# Mutating a nanobody against a Lactiplantibacillus prophage protein

The target is a prophage protein from Lactiplantibacillus, possibly a single domain of it: MSKLPQILYFWNEDNELDHSEFFMTDDELPNPLPGNATPVAPTNGLYEPITWDGTTWNGTDKDEWLAAHPVPVPEPSEQDKTNAALMLQIAQNKTAQDQFNAQAMLAIAAQNGGTN

The starting nanobody, numbered sequentially and not by an antibody scheme: QVQLQESGGGLVQAGGSLRLSCVASGRTDDIDLNVWFRQAPGKERKFVAAISSRRIEYAESVKGRFTISRDNAKNTVHLQMNSLKPEDTAVYYCHSRPFRGSDEYWGKGTQVTVSS

The two are predicted to dock like this:
């Protein structure tokens, strides 16, 4: 047996690529071919699901595929966590200082208005 | 592009064993069908064994003596050859086919010589 195996590509009820099967000789191939199979290989790089249109295999639109397969958000690095903590501390210190300054100005104003 | 490299061939006495390996490199993520062929001097290349995600097949002359397996994590296909006979003497070739596309990849072959 010197011939390469032959491959059929099968689709499901939604015309989506389901699986492939190899066959050892031309005599092993179904004749006629099954109604849900083709010897036409899908091209490389198609996004799943891959669908048969009666003539060729089509991939899912890239943007649709990405929306259905969101990339996980990376964990913050230790440096990111430290930077965020420092920024929060700076903001809290500024708020505390602003509150202290405001209260001090009110107290000063109350004393001045009471003296005079 | 995929490059295939066979190893594990050599000289062994009849009744002995050898384990062939085929390591794939390059764009290996879509390889589904792996086949071993062999070719004795002056003869046609002959099918030995095939493996895919769905099926394993052997040539009748090697059934029960040879076992094909693969390790997808290492992109490696193995052929365990037991109870070797002088008739098994040949260059053994690794062949791979992707699930998508119609590329055919071949290794350079590894010599197996079985002495009586």
């Amino acid at each position: 047996m010197s011939k390469l195996p032959q491959i059929l590509y099968f689709w499901n009820e939604d015309n989506e690529l389901d699986h492939s099967e190899f066959f050892m000789t031309d005599d092993e191939l179904p004749n006629p071919l099954p109604g849900n199979a083709t010897p036409v290989a899908p091209t490389n790089g198609l996004y799943e699901p891959i669908t048969w249109d009666g003539t060729t295999w089509n991939g899912t639109d890239k943007d649709e595929w990405l929306a259905a397969h969101p990339v996980p958000v990376p964990e913050p690095s230790e440096q990111d966590k430290t930077n965020a903590a420092l920024m929060l501390q700076i903001a809290q210190n500024k708020t505390a200082q602003d509150q202290f300054n405001a209260q001090a100005m009110l107290a000063i104003a109350a004393q001045n208005g009471g003296t005079n | 592009q995929v490059q295939l490299q066979e190893s594990g061939g050599g000289l062994v006495q009849a009744g002995g064993s050898l384990r062939l390996s085929c390591v794939a490199s390059g764009r290996t993520d879509d390889i589904d069908l792996n086949v071993w062929f062999r070719q004795a001097p002056g003869k046609e290349r002959k099918f030995v064994a095939a493996i895919s995600s769905r099926r394993i097949e052997y040539a009748e002359s090697v059934k029960g003596r040879f076992t094909i397996s693969r390790d997808n994590a290492k992109n490696t296909v193995h052929l365990q050859m037991n109870s070797l006979k002088p008739e098994d003497t040949a260059v053994y070739y690794c062949h791979s086919r992707p699930f998508r596309g119609s590329d055919e990849y071949w290794g350079k072959g590894t010599q197996v010589t079985v002495s009586s």

Every structure and outcome here is a computed prediction, with no binding measurement behind it.

## The binder's framework and loops

Q: What does V35R, at the end of the binder's CDR1, do?

A: It brings a large predicted loss. Val35 rests against the target's Pro5, whereas the arginine mutant cannot be placed on the target with confidence. A long, charged side chain probably fits badly where a small nonpolar one meets the proline ring. The starting design remains the baseline, the best design so far, against which each mutant is compared.

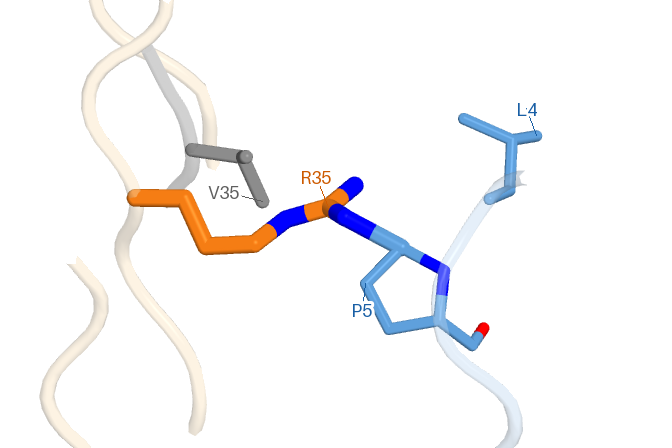
V35R, with the old side chain in gray, the new one in orange and target residues Leu4 and Pro5 in blue. In every panel, a dashed line is a polar contact in that particular model; the description keeps to bonds found in a majority of the models.

Q: How does L33M, also in CDR1, fare?

A: The mutant is predicted to bind worse. Leu33 lies against the target's Pro5 and Phe22, and no reliable bound arrangement emerges with methionine. Both residues are hydrophobic, so the difference may lie in shape: leucine is branched, methionine longer and more flexible. Leu33 stays.

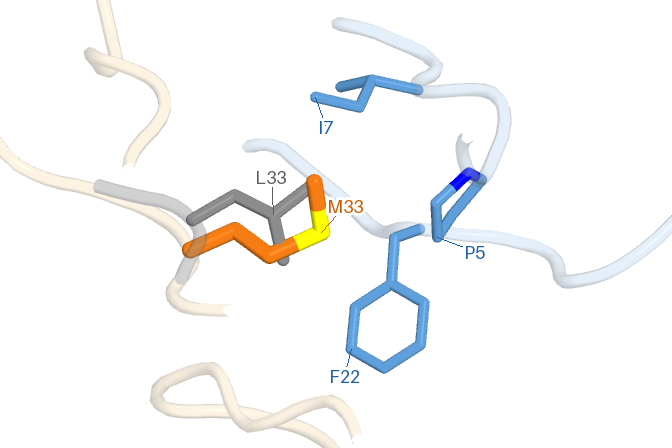
L33M beside target residues Pro5, Ile7 and Phe22.

Q: What follows when E57D shortens an acidic side chain in CDR2?

A: The mutation is computed to be favorable and joins the baseline. Glu57 touches the target's Phe22 and Met24; Asp57 keeps Phe22 and sits near the like charge of target Glu28. Elsewhere, binder Arg97 gains contact with target Ile7, while binder Val35 and His95 lose theirs with target Pro5 and Leu4, respectively. These mixed changes do not readily explain the gain.

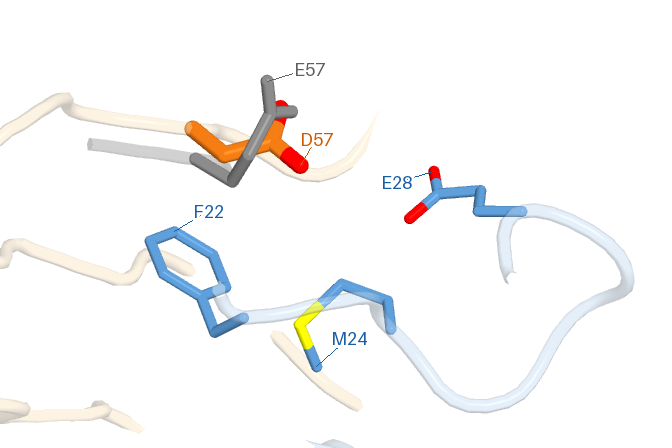
E57D with the target's Phe22, Met24 and Glu28.

Q: What is the effect of S102P in CDR3?

A: It is expected to hurt, and is not kept. Serine and proline both only graze the target's Ala41, so the contacts offer no explanation. Proline restricts the backbone and removes its amide hydrogen, which might disturb the shape of the loop.

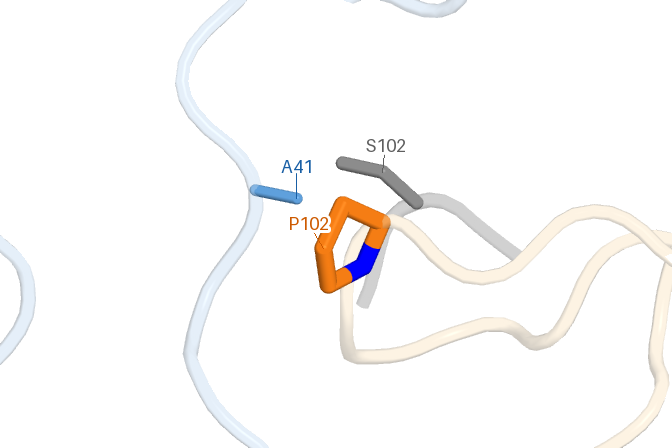
S102P and the target's Ala41.

Q: What happens when S52G removes a side chain from CDR2?

A: Predicted binding is about the same. Ser52 sits against the target's Phe22, which glycine hardly reaches. Binder Asp32 gains a hydrogen bond to target Ser20, and binder Arg54 trades its salt bridge with target Glu21 for one with Asp18, adding a hydrogen bond to His19. The gains and losses may cancel. The baseline keeps Ser52.

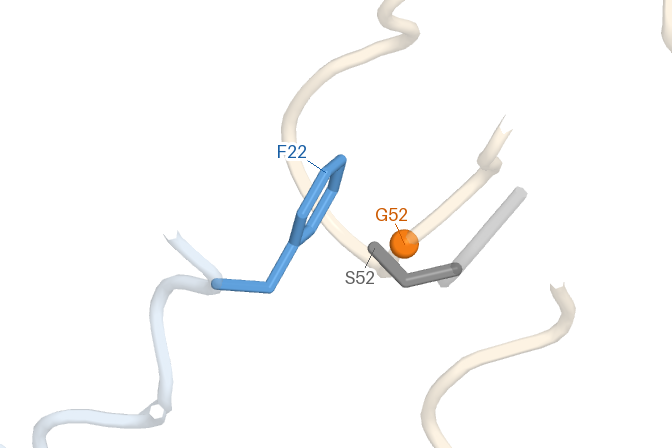
S52G next to target Phe22.

## Along CDR3

Q: How does R100L, exchanging a charged residue for a hydrophobic one, turn out?

A: This mutant is expected to be a stronger binder and becomes the baseline, carrying E57D with it. Arg100 contacts the target's Pro42 and forms a salt bridge with its Glu48. Leu100 gives up the bridge but nestles against Pro42, Asn44 and Ile50. This suggests that nonpolar packing is worth more here than the charge pair, which must compete with water.

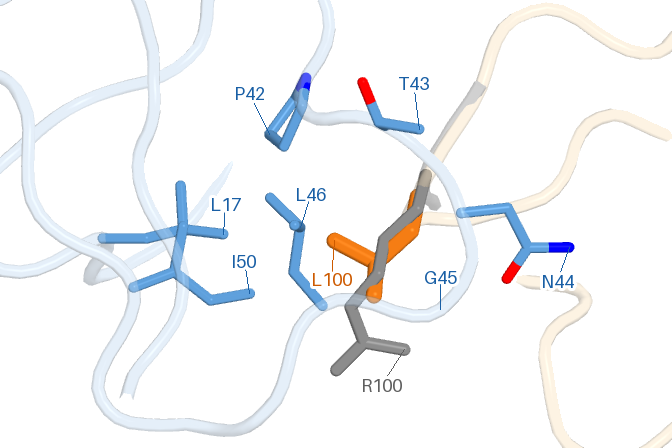
R100L among target residues Leu17, Pro42, Thr43, Asn44, Gly45, Leu46 and Ile50.

Q: With Leu100 now in the binder, what does S102P do?

A: It is again computed to be unfavorable. Ser102 brushes the target's Ala41, and Pro102 has no consistent contact with the target. So little contact is at stake that an effect on the loop's backbone seems the likelier cause. Ser102 is retained.

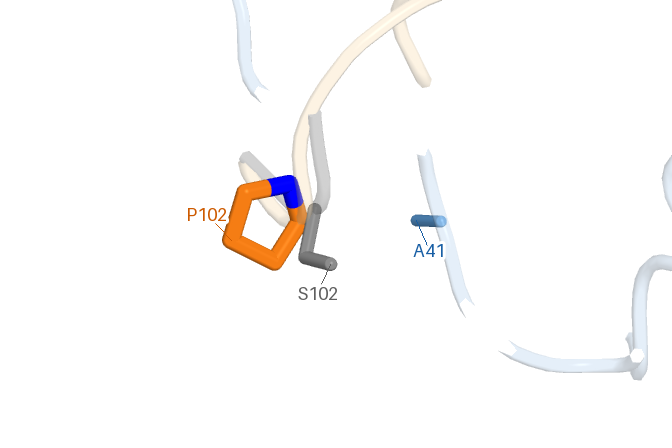
S102P shown with target residue Ala41.

Q: What comes of adding a small side chain with G101S?

A: The mutant is predicted to bind far worse and is set aside. The backbone of Gly101 forms a hydrogen bond with the backbone of target Pro42; with serine, the binder's position becomes uncertain. Glycine allows close approaches and backbone angles that other residues resist, and this bond may depend on either.

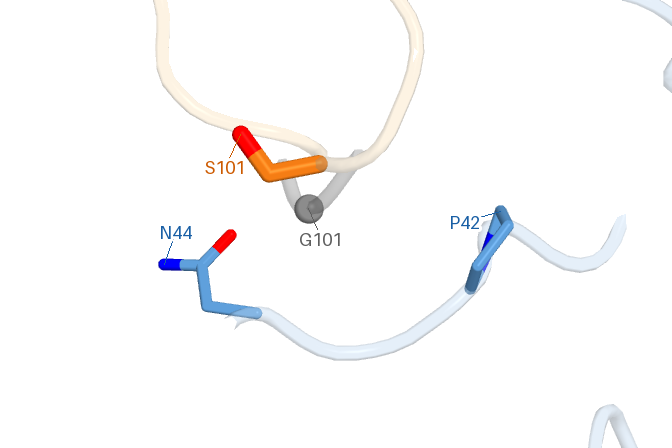
G101S with target residues Pro42 and Asn44.

Q: How does the binder respond to E104Q, which removes a negative charge?

A: The mutation is computed to be roughly neutral. Glutamate and glutamine alike make only glancing contact with the target's Leu4, so the charge appears to matter little at this edge of the interface. The baseline is unchanged.

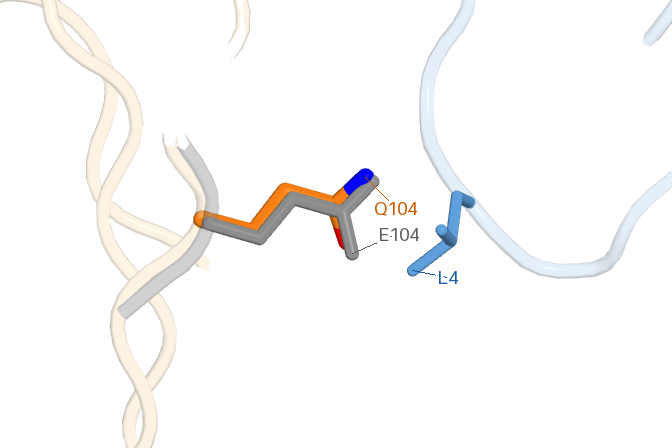
E104Q and target residue Leu4.

## CDR1 and CDR2

Q: What does L33M do in a binder that now carries E57D and R100L?

A: This time the predicted loss is large. Leu33 still meets the target's Pro5 and Phe22, and the methionine mutant again yields no dependable model of the complex. Losses in both backgrounds suggest that the site favors leucine's shape as well as its hydrophobicity. Leucine stays.

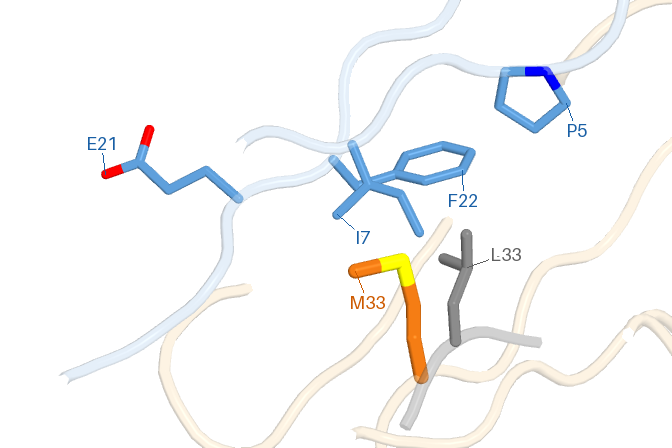
L33M with the target's Pro5, Ile7, Glu21 and Phe22.

Q: What is the result of R54P in CDR2?

A: The mutant is expected to be a much weaker binder and is dropped. Arg54 lies along the target's His19 and Glu21, forming a salt bridge with the latter. Proline has neither the reach nor the charge for this and may also distort CDR2, though the mutant's placement is too uncertain to tell.

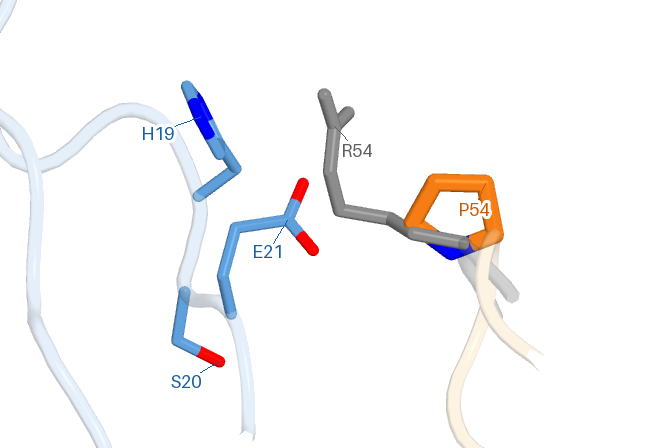
R54P laid onto the earlier design's pose, with target residues His19, Ser20 and Glu21.

Q: And R54Y, at the same position?

A: It is computed to be unfavorable, so Arg54 remains. Tyr54 preserves the packing against target His19 and Glu21, and binder Arg55 gains contact with that glutamate, but the salt bridge from position 54 is gone. Because the packing survives, the loss points to a role for arginine's positive charge.

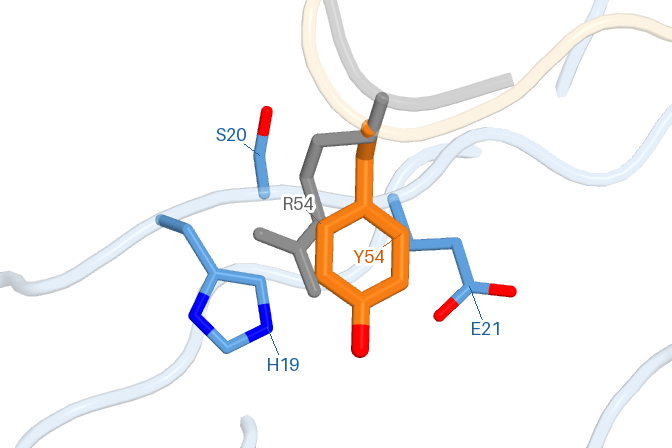
R54Y beside the target's His19, Ser20 and Glu21.

## Around the target's Pro42 loop

Q: How does G101Q in the binder's CDR3 compare with the baseline?

A: It is expected to hurt badly. Gly101 makes its backbone hydrogen bond to target Pro42, while the glutamine mutant has no trustworthy bound position. With both a short and a longer polar side chain disfavored, the likely need is for glycine's small size or backbone freedom. Gly101 is kept.

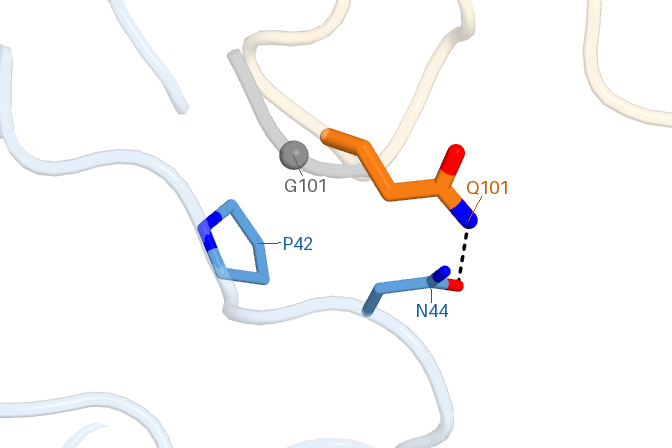
G101Q near the target's Pro42 and Asn44.

Q: What happens when L100F puts an aromatic ring into CDR3?

A: The result is a predicted gain, and Phe100 joins Asp57 in the baseline. The new residue keeps leucine's contacts with target Pro42, Asn44 and Ile50 and extends to Leu17 and Thr43. Its binder neighbor Phe99 also comes to rest on target Tyr9 and hydrogen-bonds to it through its own backbone. The broad, flat ring seems to fill this partly hydrophobic patch more completely.

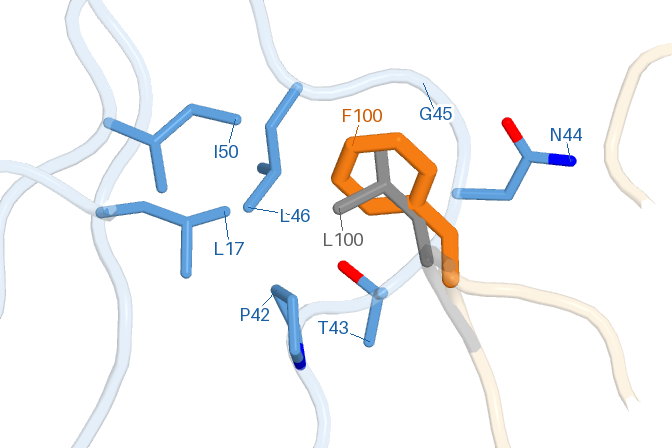
L100F among the target's Leu17, Pro42, Thr43, Asn44, Gly45, Leu46 and Ile50.

Q: What does D30N, an acid-to-amide mutation in CDR1, do?

A: It leaves predicted binding essentially unchanged and is not carried forward. Asp30 forms a hydrogen bond with the target's Asn44, whereas Asn30 only skims that residue. The bond apparently adds little, as is common when water can serve as an alternative partner.

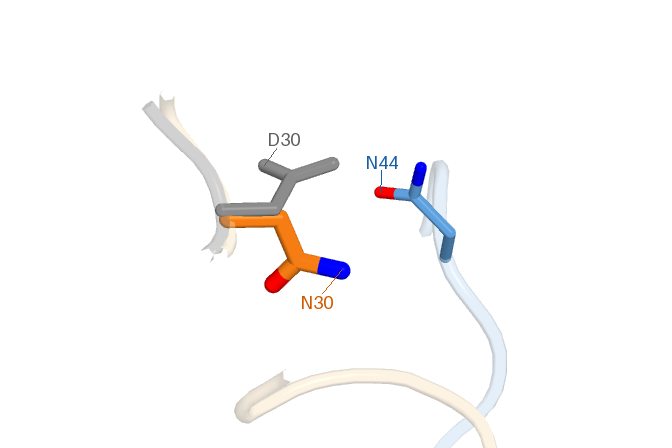
D30N with target residue Asn44.

Q: How does F100I, an aromatic-to-aliphatic mutation in CDR3, fare?

A: The mutant is predicted to bind worse. Phe100 spans target Leu17, Pro42, Thr43, Asn44 and Ile50, but Ile100 reaches only Pro42. Binder Asp30 loses its hydrogen bond to target Asn44, and binder Arg97 loses both its bond to the backbone of target Pro5 and its contact with Ile7. Isoleucine is smaller and branches next to the backbone, which probably keeps it from covering the patch. Phe100 stays.

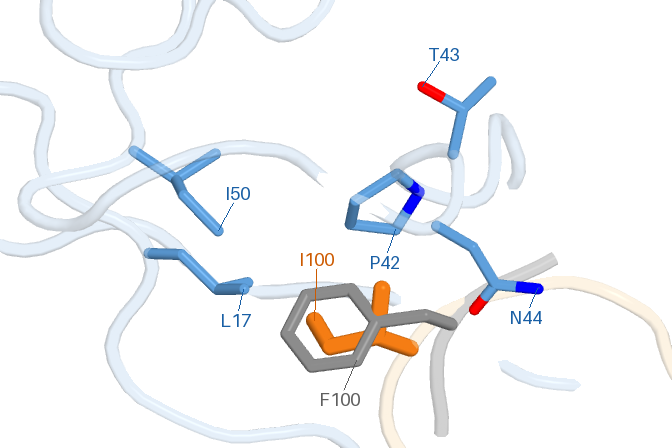
F100I with target residues Leu17, Pro42, Thr43, Asn44 and Ile50.

## Around the target's Phe22

Q: What follows when A50L enlarges a nonpolar side chain in the binder's CDR2?

A: The mutation is computed to be strongly unfavorable. Ala50 already touches the target's Phe22 with just a methyl group for a side chain, and with leucine the complex cannot be modelled confidently. Crowding is a plausible cause. The baseline retains alanine.

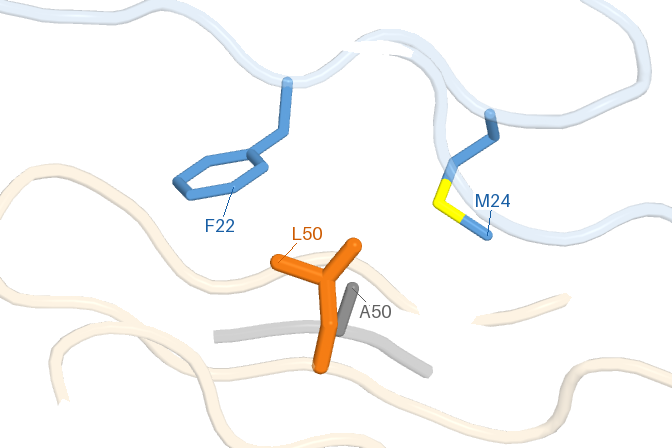
A50L beside target Phe22 and Met24.

Q: What is the effect of S52D, nearby in CDR2?

A: It gives a large predicted loss and is discarded. Ser52 lies against the target's Phe22, and the aspartate mutant leaves no reliable contacts to inspect. A carboxylate is costly to strip of water, and a nonpolar aromatic ring would probably offer little in return.

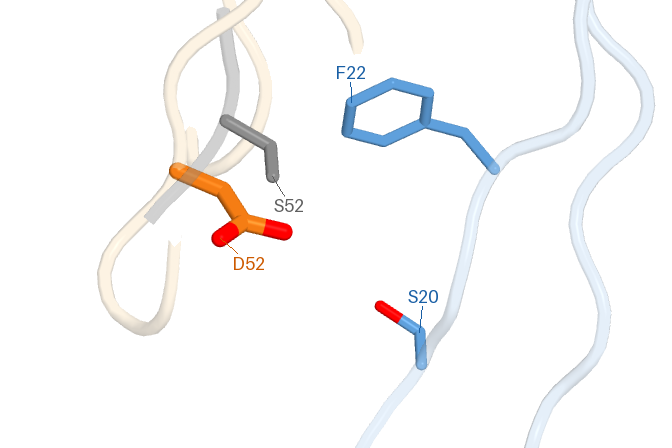
S52D with the target's Ser20 and Phe22.

Q: What about S52T, which keeps the hydroxyl and adds a methyl group?

A: This mutant is expected to be a weaker binder, so Ser52 stays. Threonine contacts target Phe22 as serine does, leaving the loss unexplained by contacts alone. Since glycine is tolerated in an earlier baseline while threonine and aspartate are disfavored here, the position may have little room for anything larger than serine.

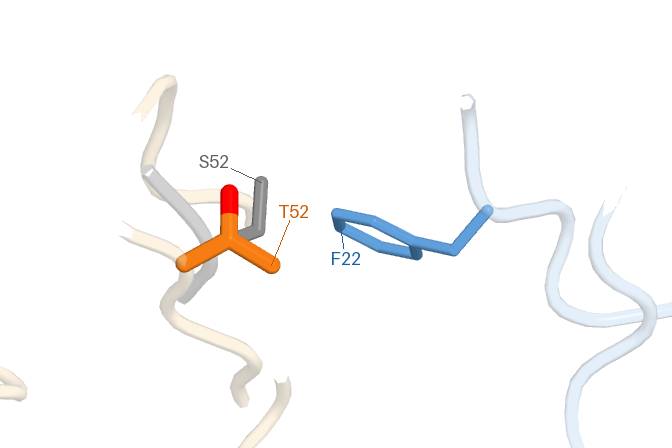
S52T and the target's Phe22.

## The whole interface

The best design overall carries E57D and R100F, the latter reached by way of leucine: QVQLQESGGGLVQAGGSLRLSCVASGRTDDIDLNVWFRQAPGKERKFVAAISSRRIDYAESVKGRFTISRDNAKNTVHLQMNSLKPEDTAVYYCHSRPFFGSDEYWGKGTQVTVSS

It is predicted to bind far better than the starting nanobody, although its interface is modelled with only moderate confidence.

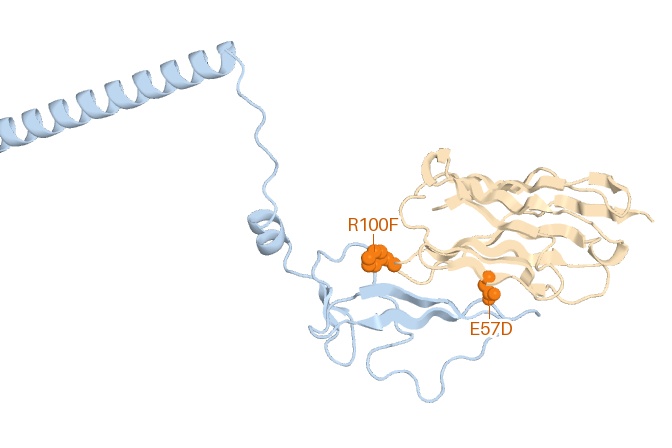
The final complex, with the target in pale blue, the binder in pale orange and the side chains changed by E57D and R100F as orange spheres.

In CDR3, the predictions favor a large aromatic residue at binder position 100, covering the target's Leu17, Ile50 and the loop from Pro42 to Asn44. They favor glycine at 101, with its backbone bond to target Pro42, and serine over proline at 102. Binder Phe99 lies against target Tyr9, Leu17, His19 and Ser20, and binder Arg97 engages target Pro5 and Ile7. In the framework, Phe37 and Phe47 meet target Met24, Trp106 meets target Leu4, and Arg45 hydrogen-bonds to target Ser2. No mutant tests these framework residues, Arg97 or Phe99.

Around the target's Phe22, the predictions favor a close fit from the binder: leucine at 33, alanine at 50, serine or glycine at 52, and aspartate over glutamate at 57. They also favor arginine at binder position 54, which pairs with target Glu21 alongside the untested binder Arg55. The negative charges at binder positions 30 and 104 seem to matter little.

The changes predicted to be worth avoiding in the binder are extra bulk at 50 or 52, an acid at 52, methionine at 33, arginine at 35, isoleucine in place of Phe100, loss of Arg54 or Gly101, and proline at 102.